# Nanobody designs against a PPOX class F420-dependent oxidoreductase

The target was a TIGR03668 family PPOX class F420-dependent oxidoreductase from a Chloroflexota bacterium.

Target sequence: MGTANLDIAVIDAGLRRRIARVRVGHFATSEGRIPSVVPVCFVLLGETVYQAIDGKPKSVDPAQLRRVKNVRANPNAALLVDHYVEEWRRLWYVLLRGTARIVDAGTEQRRAIIALRKKYSQYRTTVPLPLDALVIAIDVRQLRHWRASSAGRGRARRPGRPA

Starting nanobody, numbered sequentially along the chain: EVQLVESGGGLVQAGESLRLSCAASGSIIDDASAGWYRQPPGKQREGVAAIFASGNTIYAESVKGRFAISKANAKNTVYLQMNSLRPEDTAVYYCKVSYEIDDYWGQGTQVTVSS

Predicted structure:
């Protein structure tokens, strides 16, 4: 059947800062039946997540080719951003779902690449990211934010704890 | 620092239309995503419509076909056209603009729809 009834994503300032500090997201795509999940460097600008393909025209990682092919065939995509530590009460994740698209020209491409080079010094040094690199954008339509932080669970009542 | 000024709210009867405006200081709307959110009396703030930097739009199911979000980049303004208003659309409406890593919110404008 058709579209599920979906709420518009709300990314507040606290959530934005939490997402921005994570260095690796897990980018999910498919052409319809076979899922692909790969780790990516990313940046969130406005309500859009950006990543870049390293720009090598003839020698690309098959996963990089796969994610481009998948986006062109099926724009539904997701990025999982998570925080795993052994202290499980500090676990959290954000699942960002939306419409992916290829950005290969214009000011949006340049701004995305500049922001990526700012977040990852490696894109300015050891793995230079050219200003004409292919960019994948995800317009974030939905999100799910889960945190373990409010509780050791058994104490999930809102205690009026002093600061 | 970008400031947002909403206008266009007011009291209307069911079935009427209103157009909300959100003017931003500074020329950021072209490269920004923007949205309208509302807080009905006694309820949590909820998303109404959003427009991405790409120009793509999304709407809450309760307003699809009745509301339209748009950007006028030359005027640095975001609009929400609200048609066929219903009493349940009564709320304070807030504009949000997300530019780069920052979010900006307006002060809110009251929309009241009487039956």
């Amino acid at each position: 059947m058709g579209t599920a009834n979906l709420d518009i994503a709300v990314i507040d300032a606290g959530l934005r800062r939490r997402i921005a500090r994570v260095r690796v997201g897990h980018f999910a795509t498919s052409e319809g039946r076979i899922p692909s999940v790969v780790p990516v460097c990313f940046v969130l600008l406005g309500e859009t997540v950006y990543q870049a393909i390293d720009g090598k025209p003839k020698s690309v990682d098959p996963a990089q080719l796969r994610r481009v092919k998948n986006v062109r065939a099926n724009p539904n995509a997701a990025l999982l951003v998570d925080h795993y530590v052994e202290e499980w009460r500090r676990l959290w994740y954000v699942l960002l779902r939306g419409t992916a698209r290829i950005v290969d020209a214009g000011t949006e491409q340049r701004r995305a690449i500049i922001a990526l080079r700012k977040k990852y010094s490696q894109y300015r040094t050891t793995v230079p990211l050219p200003l004409d690199a292919l960019v994948i954008a995800i317009d974030v339509r939905q999100l799910r934010h889960w945190r373990a932080s409010s509780a050791g669970r058994g104490r999930a009542r809102r205690p009026g704890r002093p600061a | 620092e970008v400031q947002l000024v909403e206008s266009g709210g007011g009291l209307v009867q069911a079935g009427e239309s209103l157009r909300l405006s959100c003017a931003a200081s500074g020329s950021i709307i072209d490269d920004a995503s923007a949205g309208w959110y509302r807080q009905p009396p006694g309820k949590q703030r909820e998303g109404v419509a959003a427009i991405f930097a790409s120009g793509n739009t999304i709407y809450a199911e309760s307003v699809k076909g009745r509301f339209a979000i748009s950007k006028a980049n030359a005027k640095n303004t975001v609009y929400l056209q609200m048609n066929s208003l219903r009493p349940e659309d009564t709320a304070v409406y807030y504009c949000k603009v997300s530019y780069e890593i920052d979010d900006y919110w307006g002060q809110g404008t009251q929309v009241t729809v009487s039956s």

All structures, and all judgments of whether a mutation strengthened, weakened or preserved binding, were computed rather than measured.

## CDR1 and CDR2 opposite target Glu47 and Asp139

The first design combined S33G, A34L, A53Q and Y99R. In the binder, Ser33 had hydrogen-bonded to the backbone of target Glu47, Tyr99 had grazed target Arg111, and Ala34 and Ala53 had made no steady contact. Predicted binding strength was far lower than for the starting nanobody, which remained the current lead. No reliable complex emerged. Losing the serine hydroxyl may have contributed, but the mutations were not separated.

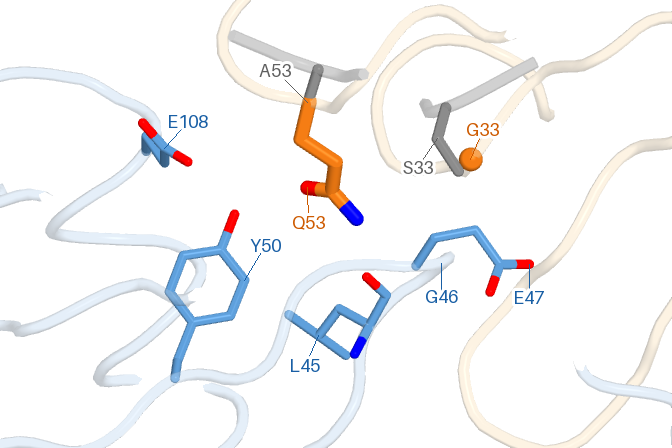
S33G and A53Q near target Gly46, Glu47 and Tyr50, with old side chains gray, new ones orange and target residues blue. The close-ups each come from a single predicted structure, whose polar contacts are dashed; the description keeps to bonds found in a majority of the models.

S54R and Y59I altered CDR2, where Ser54 had hydrogen-bonded to target Asp139 and Tyr59 had brushed target Ile8. The computed effect on binding was strongly unfavorable, and the binder had no dependable placement. Although arginine can pair with aspartate, it may have been too long here, or repelled by target Arg101.

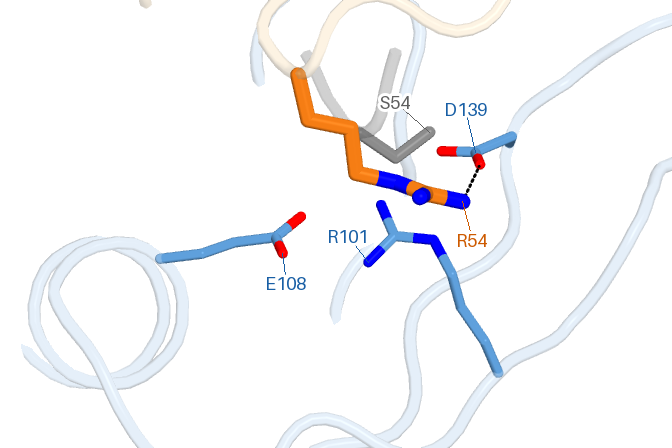
S54R with target Arg101, Glu108 and Asp139.

A50I and I58H changed two CDR2 residues beside target Ile8. Ala50 had hardly reached it, whereas Ile58 had rested against it and target Arg141. In predicted binding, the pair made the binder superior, and this design became the current lead. Ile50 now contacted target Ile8 and Glu47, His58 kept its predecessor's partners, and binder Glu100 gained a backbone hydrogen bond to target Arg16. The larger residue at position 50 plausibly filled spare space, although neither mutation was tested alone.

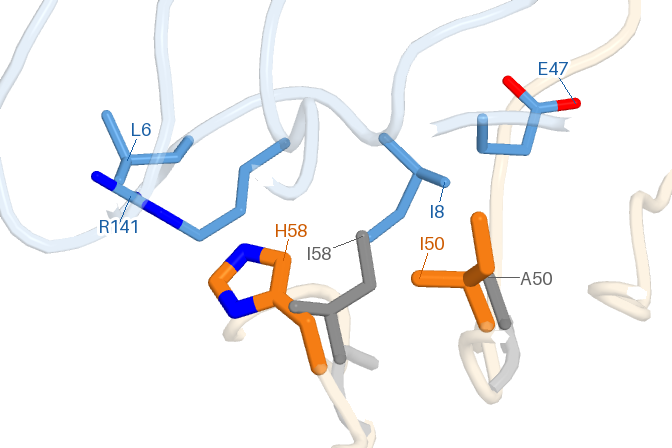
A50I and I58H with target Ile8, Glu47 and Arg141.

F52W was paired with I101A. Binder Phe52 had lain across target Glu47, Asp139, Val140 and Arg141, while Ile101 had skimmed target Arg16 and Leu44. Modelled affinity was lower than for the current lead. Trp52 retained all four partners and added a hydrogen bond to the Glu47 backbone, and Ala101 kept only a faint contact with Arg16. These contacts did not clearly explain the decline.

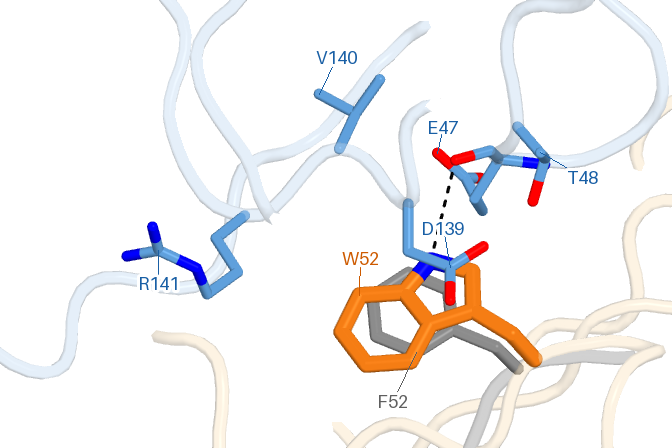
F52W with target Glu47, Asp139, Val140 and Arg141.

## CDR2 and CDR3 across the target's loops and strands

Another design carried S33A, I50G, S98D and Y99H. Binder Ser33 and Ser98 had both hydrogen-bonded to target Glu47, Ile50 had contacted target Ile8 and Glu47, and Tyr99 had grazed target Arg111. Binding was predicted to be far weaker than for the current lead, with no credible docking. Removing two hydroxyls and a hydrophobic side chain, while placing a negative charge beside Glu47, probably undermined this region.

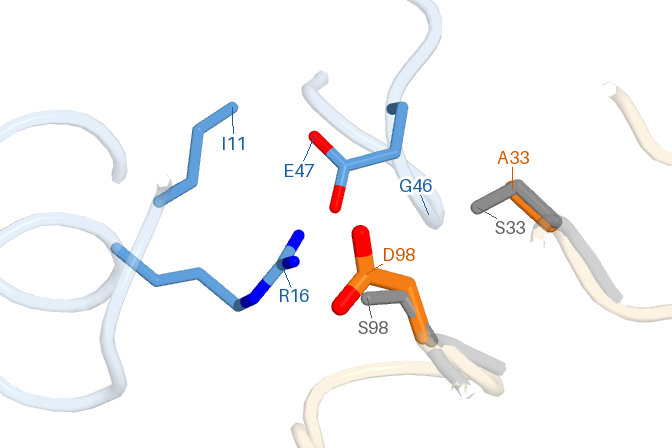
S33A and S98D near target Gly46 and Glu47, with the variant superimposed on the earlier design.

N56P, Y59F, Y99F and D103Y were introduced together. Binder Asn56 had hydrogen-bonded to target Asp139, and Asp103 had formed a salt bridge with target Arg16 while lying near the like-charged Glu47. The two tyrosines had lightly touched target Ile8 and Arg111, respectively. The expected effect on binding was unfavorable. Tyr103 contacted Arg16 and bonded to the backbone of target Ala13, and Phe99 settled against Arg111, but Pro56 could not donate a hydrogen bond to Asp139. That loss, with those of the salt bridge and binder Glu100's bond to Arg16, may have outweighed the gains.

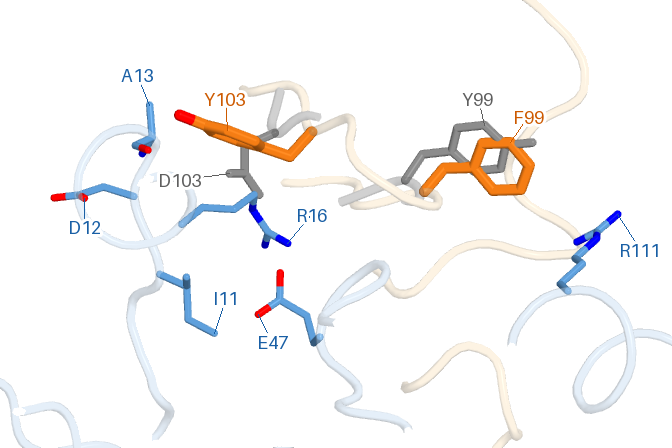
D103Y and Y99F with target Ala13, Arg16 and Arg111.

The combination of I50V, F52L, Y59N and Y99I replaced Ile50, which had adjoined target Ile8 and Glu47, and Phe52, which had covered target Glu47 and Asp139 through Arg141. Both tyrosines had been peripheral. In modelled binding, the result was far inferior to the current lead, and its position on the target was uncertain. Smaller side chains at 50 and 52 may have left the interface poorly filled.

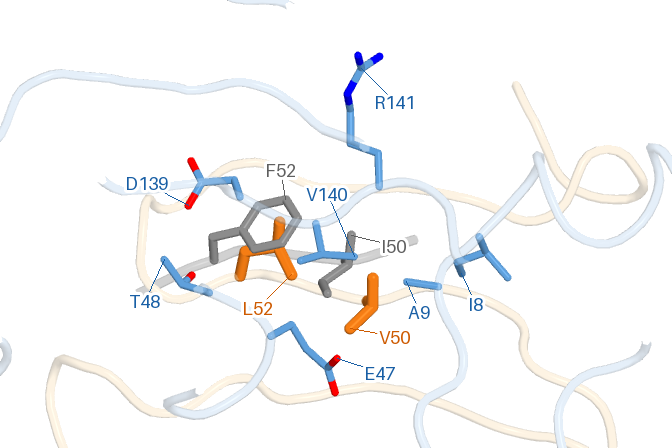
F52L and I50V with target Ile8, Glu47, Asp139 and Val140.

F52N alone replaced the ring that had spanned those same four target residues. Predicted affinity was far lower than for the current lead, and no convincing complex formed. This isolated the importance of binder Phe52: a small polar amide presumably could not replace its broad nonpolar face.

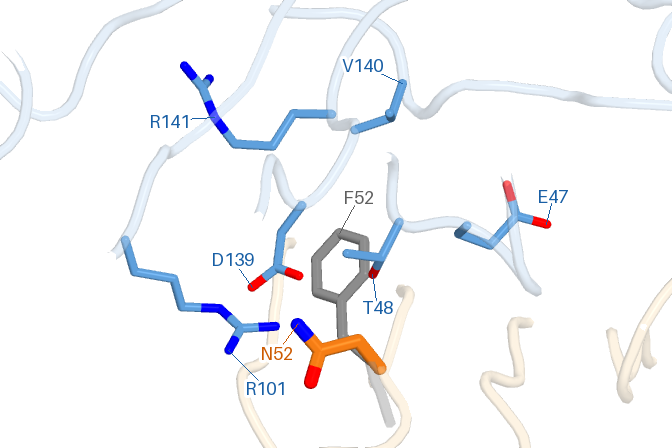
F52N near target Glu47, Asp139, Val140 and Arg141, with the variant overlaid on the earlier design.

A53P and Y59S changed a binder alanine with no steady contact and the tyrosine that had brushed target Ile8. Computed binding strength was about level with the current lead, and neither mutation was retained. Pro53 just reached target Thr48, Ser59 still skimmed Ile8, and binder Glu100 lost its bond to target Arg16. The ring at position 59 appeared dispensable, although opposing effects could have cancelled.

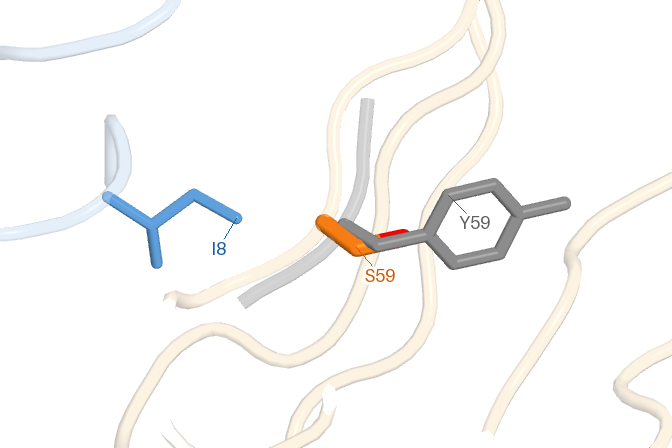
Y59S beside target Ile8.

F52R, N56R, S98D and D103P were then combined. In the binder, Phe52 and Asn56 had engaged target Asp139, Ser98 had bonded to target Glu47, and Asp103 had paired with target Arg16. The predicted effect on binding was severely unfavorable, leaving no trustworthy arrangement. Loss of Phe52 could have sufficed, and the new arginines may also have been repelled by target Arg101 and Arg141.

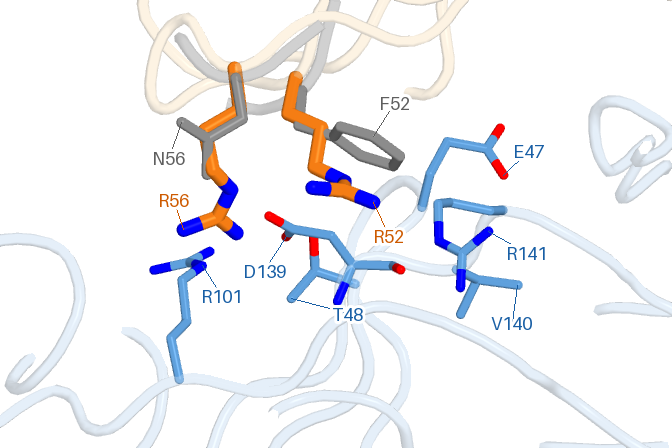
F52R and N56R near target Arg101, Asp139 and Arg141, with the variant superimposed on the earlier design.

F52V, S54W, D102W and D103Q replaced the same phenylalanine, the serine bonded to target Asp139, an aspartate without steady contacts, and the aspartate paired with target Arg16. In expected binding, this design was far inferior to the current lead and could not be placed reliably. Removal of the ring at 52 was again a likely cause, possibly compounded by bulk at 54.

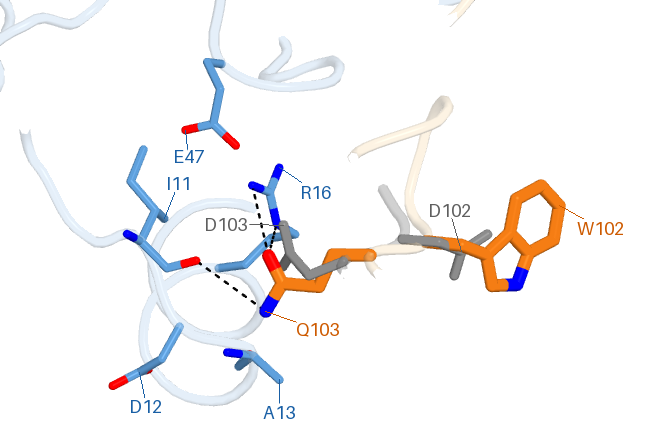
D103Q and D102W near target Asp12, Arg16 and Glu47.

## The flanks near target Val10 and Arg111

D31L, S54G, I101V and D103M came together. Binder Asp31 and Asp103 had formed salt bridges with target Arg111 and Arg16, respectively. Ser54 had bonded to target Asp139, and Ile101 had skimmed target Arg16 and Leu44. Modelled affinity was higher, and this design became the current lead.

Leu31 lay against Arg111, and Met103 covered target Val10, Ile11 and Asp12, while Gly54 and Val101 made only slight contacts. Binder His58 gained a hydrogen bond to target Asp7, although Tyr37, Lys96 and Glu100 each lost a hydrogen bond. Added nonpolar contact and removal of a negative charge near target Glu47 may have compensated for the lost polar interactions, but no single mutation could be credited.

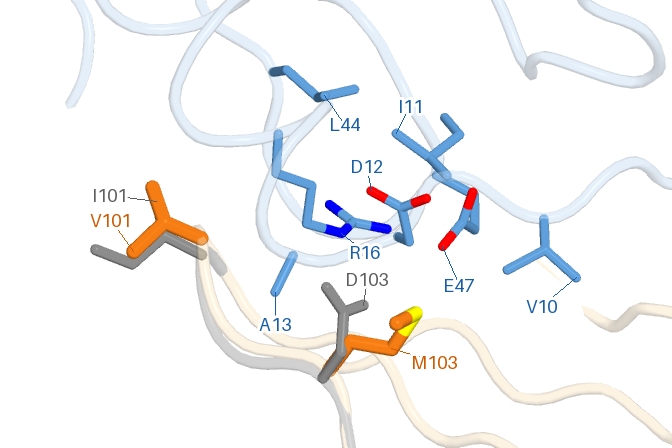
D103M and I101V with target Val10, Ile11, Asp12 and Arg16.

L31F, G54L, Y59F and V101T followed. Binder Leu31 had rested on target Arg111, while Gly54 had made glancing contact with target Arg101 and Glu108, Tyr59 with Asp7 and Ile8, and Val101 with Arg16. Predicted binding strength was far below that of the current lead. Phe31 reached target Thr107 and Leu54 pressed against Glu108. However, binder His58 lost its bond to Asp7, and Met103 and Trp105 both left target Val10. Bulk on one flank may have loosened the other.

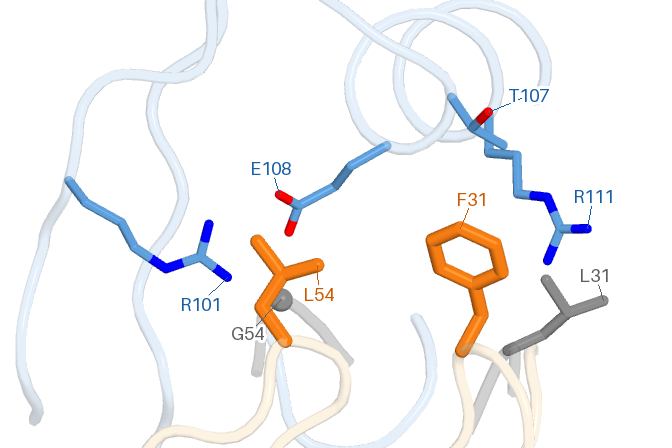
L31F and G54L with target Arg101, Thr107, Glu108 and Arg111.

A53P was next made alone, at an alanine that now grazed target Tyr50. Its computed effect on binding was favorable, and the variant became the current lead. Pro53 lightly touched target Thr48, Tyr50, Arg101 and Glu108, while binder Ser98 lay less closely against target Glu47. Proline may have stiffened CDR2 in a suitable shape. Its earlier neutral result had come alongside Y59S and before Gly54 was present, so the benefit may have depended on context.

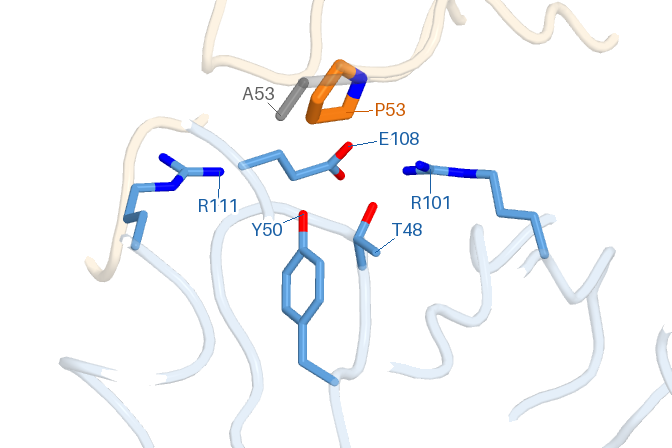
A53P with target Thr48, Tyr50, Arg101 and Glu108.

## Around the target's Gly46–Glu47 loop

S33G, P53L, Y59F and K96P were combined. Binder Ser33 had bonded to both the backbone and side chain of target Glu47, and Lys96 had formed a salt bridge with it. Pro53 and Tyr59 had made only light contacts. In predicted binding, the variant was far inferior to the current lead. The binder shifted, with Leu53 meeting target Leu45 and Tyr50, Gly33 scarcely reaching Glu47, and Pro96 making no steady contact. Stripping Glu47 of two polar partners probably contributed.

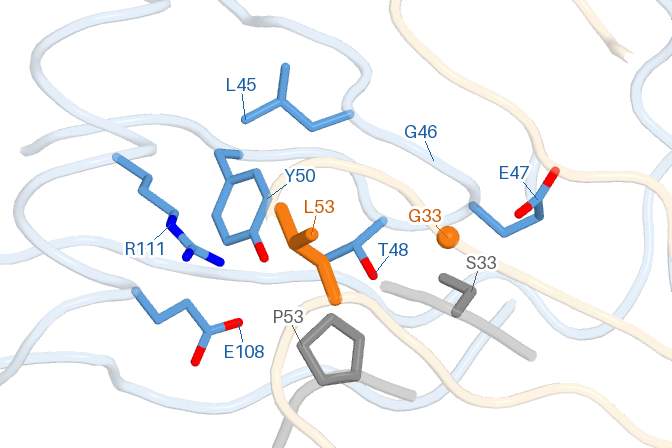
P53L and S33G with target Leu45, Gly46, Glu47 and Tyr50.

Another design carried L31Y, F52R, H58E and S98K. Binder Leu31 had contacted target Thr107, Glu108 and Arg111, and Phe52 had covered target Glu47, Asp139 and Val140. His58 and Ser98 had bonded to target Asp7 and Glu47, respectively. Expected affinity was far lower than for the current lead, with no well-defined complex. Besides the loss of Phe52, likely liabilities included glutamate near Asp7 and a long lysine in the space a serine had occupied.

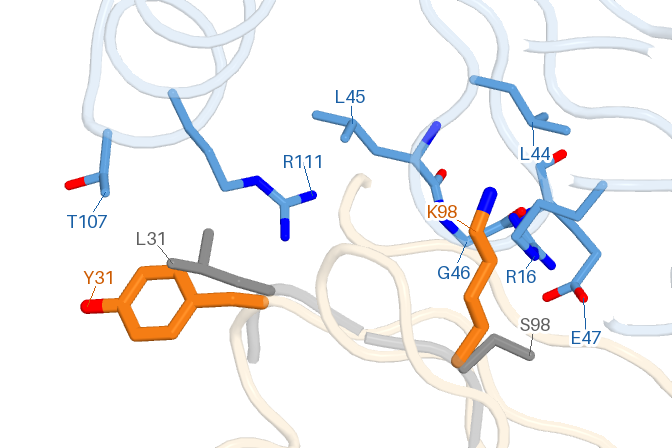
S98K and L31Y near target Arg16, Glu47 and Arg111, with the variant overlaid on the earlier design.

L31F and S98Y enlarged the leucine beside target Arg111 and the serine that had adjoined target Gly46 and bonded to Glu47. Modelled binding strength was far below that of the current lead. Phe31 gained a backbone hydrogen bond to Arg111, and Tyr98 bonded to target Arg16 instead of Glu47. Binder His58, Glu100 and Met103 lost their links to target Asp7, Gly46 and Val10, respectively, suggesting that the rings disturbed the wider fit.

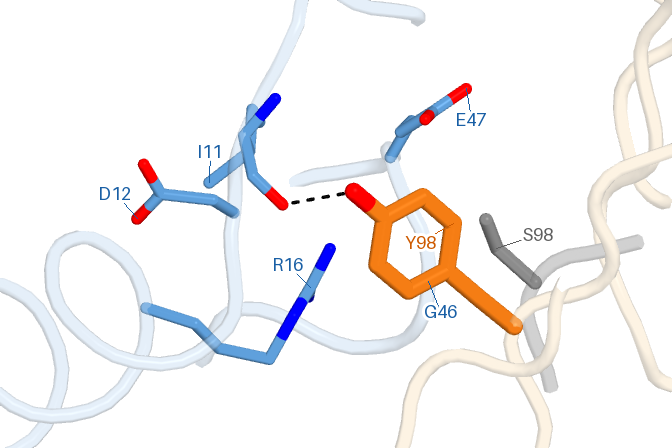
S98Y with target Arg16, Gly46 and Glu47.

S33P alone replaced the serine that had bonded to both the backbone and side chain of target Glu47. The predicted effect on binding was strongly unfavorable. Pro33 lay against target Gly46 and Glu47 but, lacking a hydroxyl and a backbone NH, made neither bond. Binder Tyr37 and Lys96 regained bonds to the target backbone, whereas Asn56 and His58 lost theirs to target Asp139 and Asp7. Hydrogen bonding at position 33 therefore appeared important, consistent with the designs carrying glycine or alanine there.

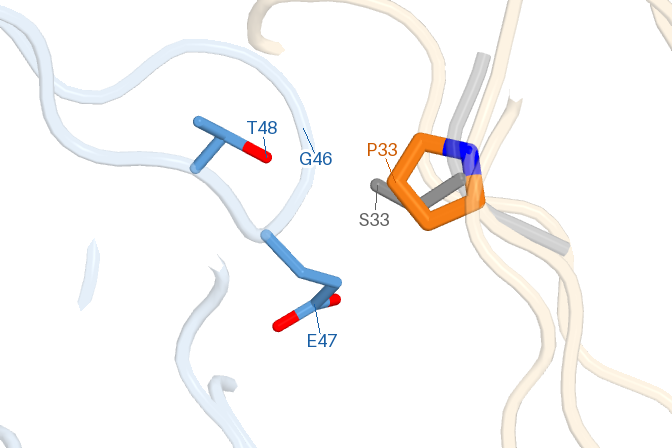
S33P with target Gly46, Glu47 and Thr48.

## The interface as a whole

The best design carried D31L, A50I, A53P, S54G, I58H, I101V and D103M. It was predicted to bind far better than the starting nanobody, with a confidently modelled interface.

Its sequence was: EVQLVESGGGLVQAGESLRLSCAASGSIIDLASAGWYRQPPGKQREGVAIIFPGGNTHYAESVKGRFAISKANAKNTVYLQMNSLRPEDTAVYYCKVSYEVDMYWGQGTQVTVSS

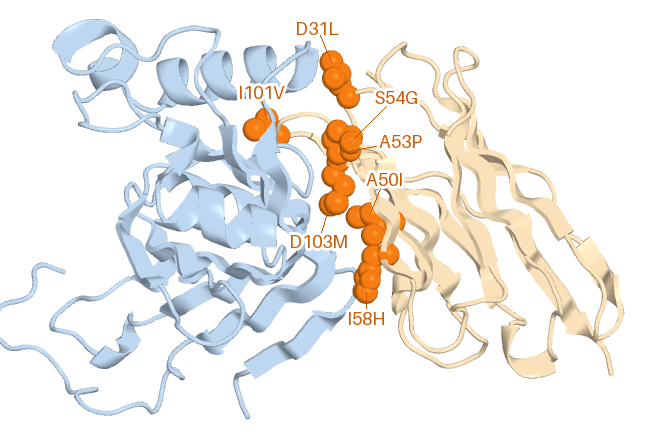
The whole final complex, with the target pale blue, the binder pale orange and side chains that differ from the start shown as orange spheres.

The predictions favored a binder organized around target Glu47, with small hydroxyl side chains at binder positions 33 and 98, lysine at 96, and a backbone hydrogen bond from Glu100 to target Gly46. Phenylalanine was preferred at 52, covering target Glu47, Asp139 and Val140, with Asn56 bonding to Asp139. Single mutations supported Ser33, Phe52 and Pro53, while the other preferences were inferred from combinations and contacts.

Around this center, the models favored nonpolar cover for target Ile8 and Val10 from binder Tyr37, Ile50, Met103 and Trp105, with His58 bonding to target Asp7. They also favored leucine at 31 against target Arg111, and a compact Pro53–Gly54 segment in CDR2.

The predictions argued against replacing Ser33 or Phe52, placing large or charged residues at 98, or adding bulk at 54 or aromatic rings at 31. New contacts often accompanied weaker predicted binding when established ones were lost.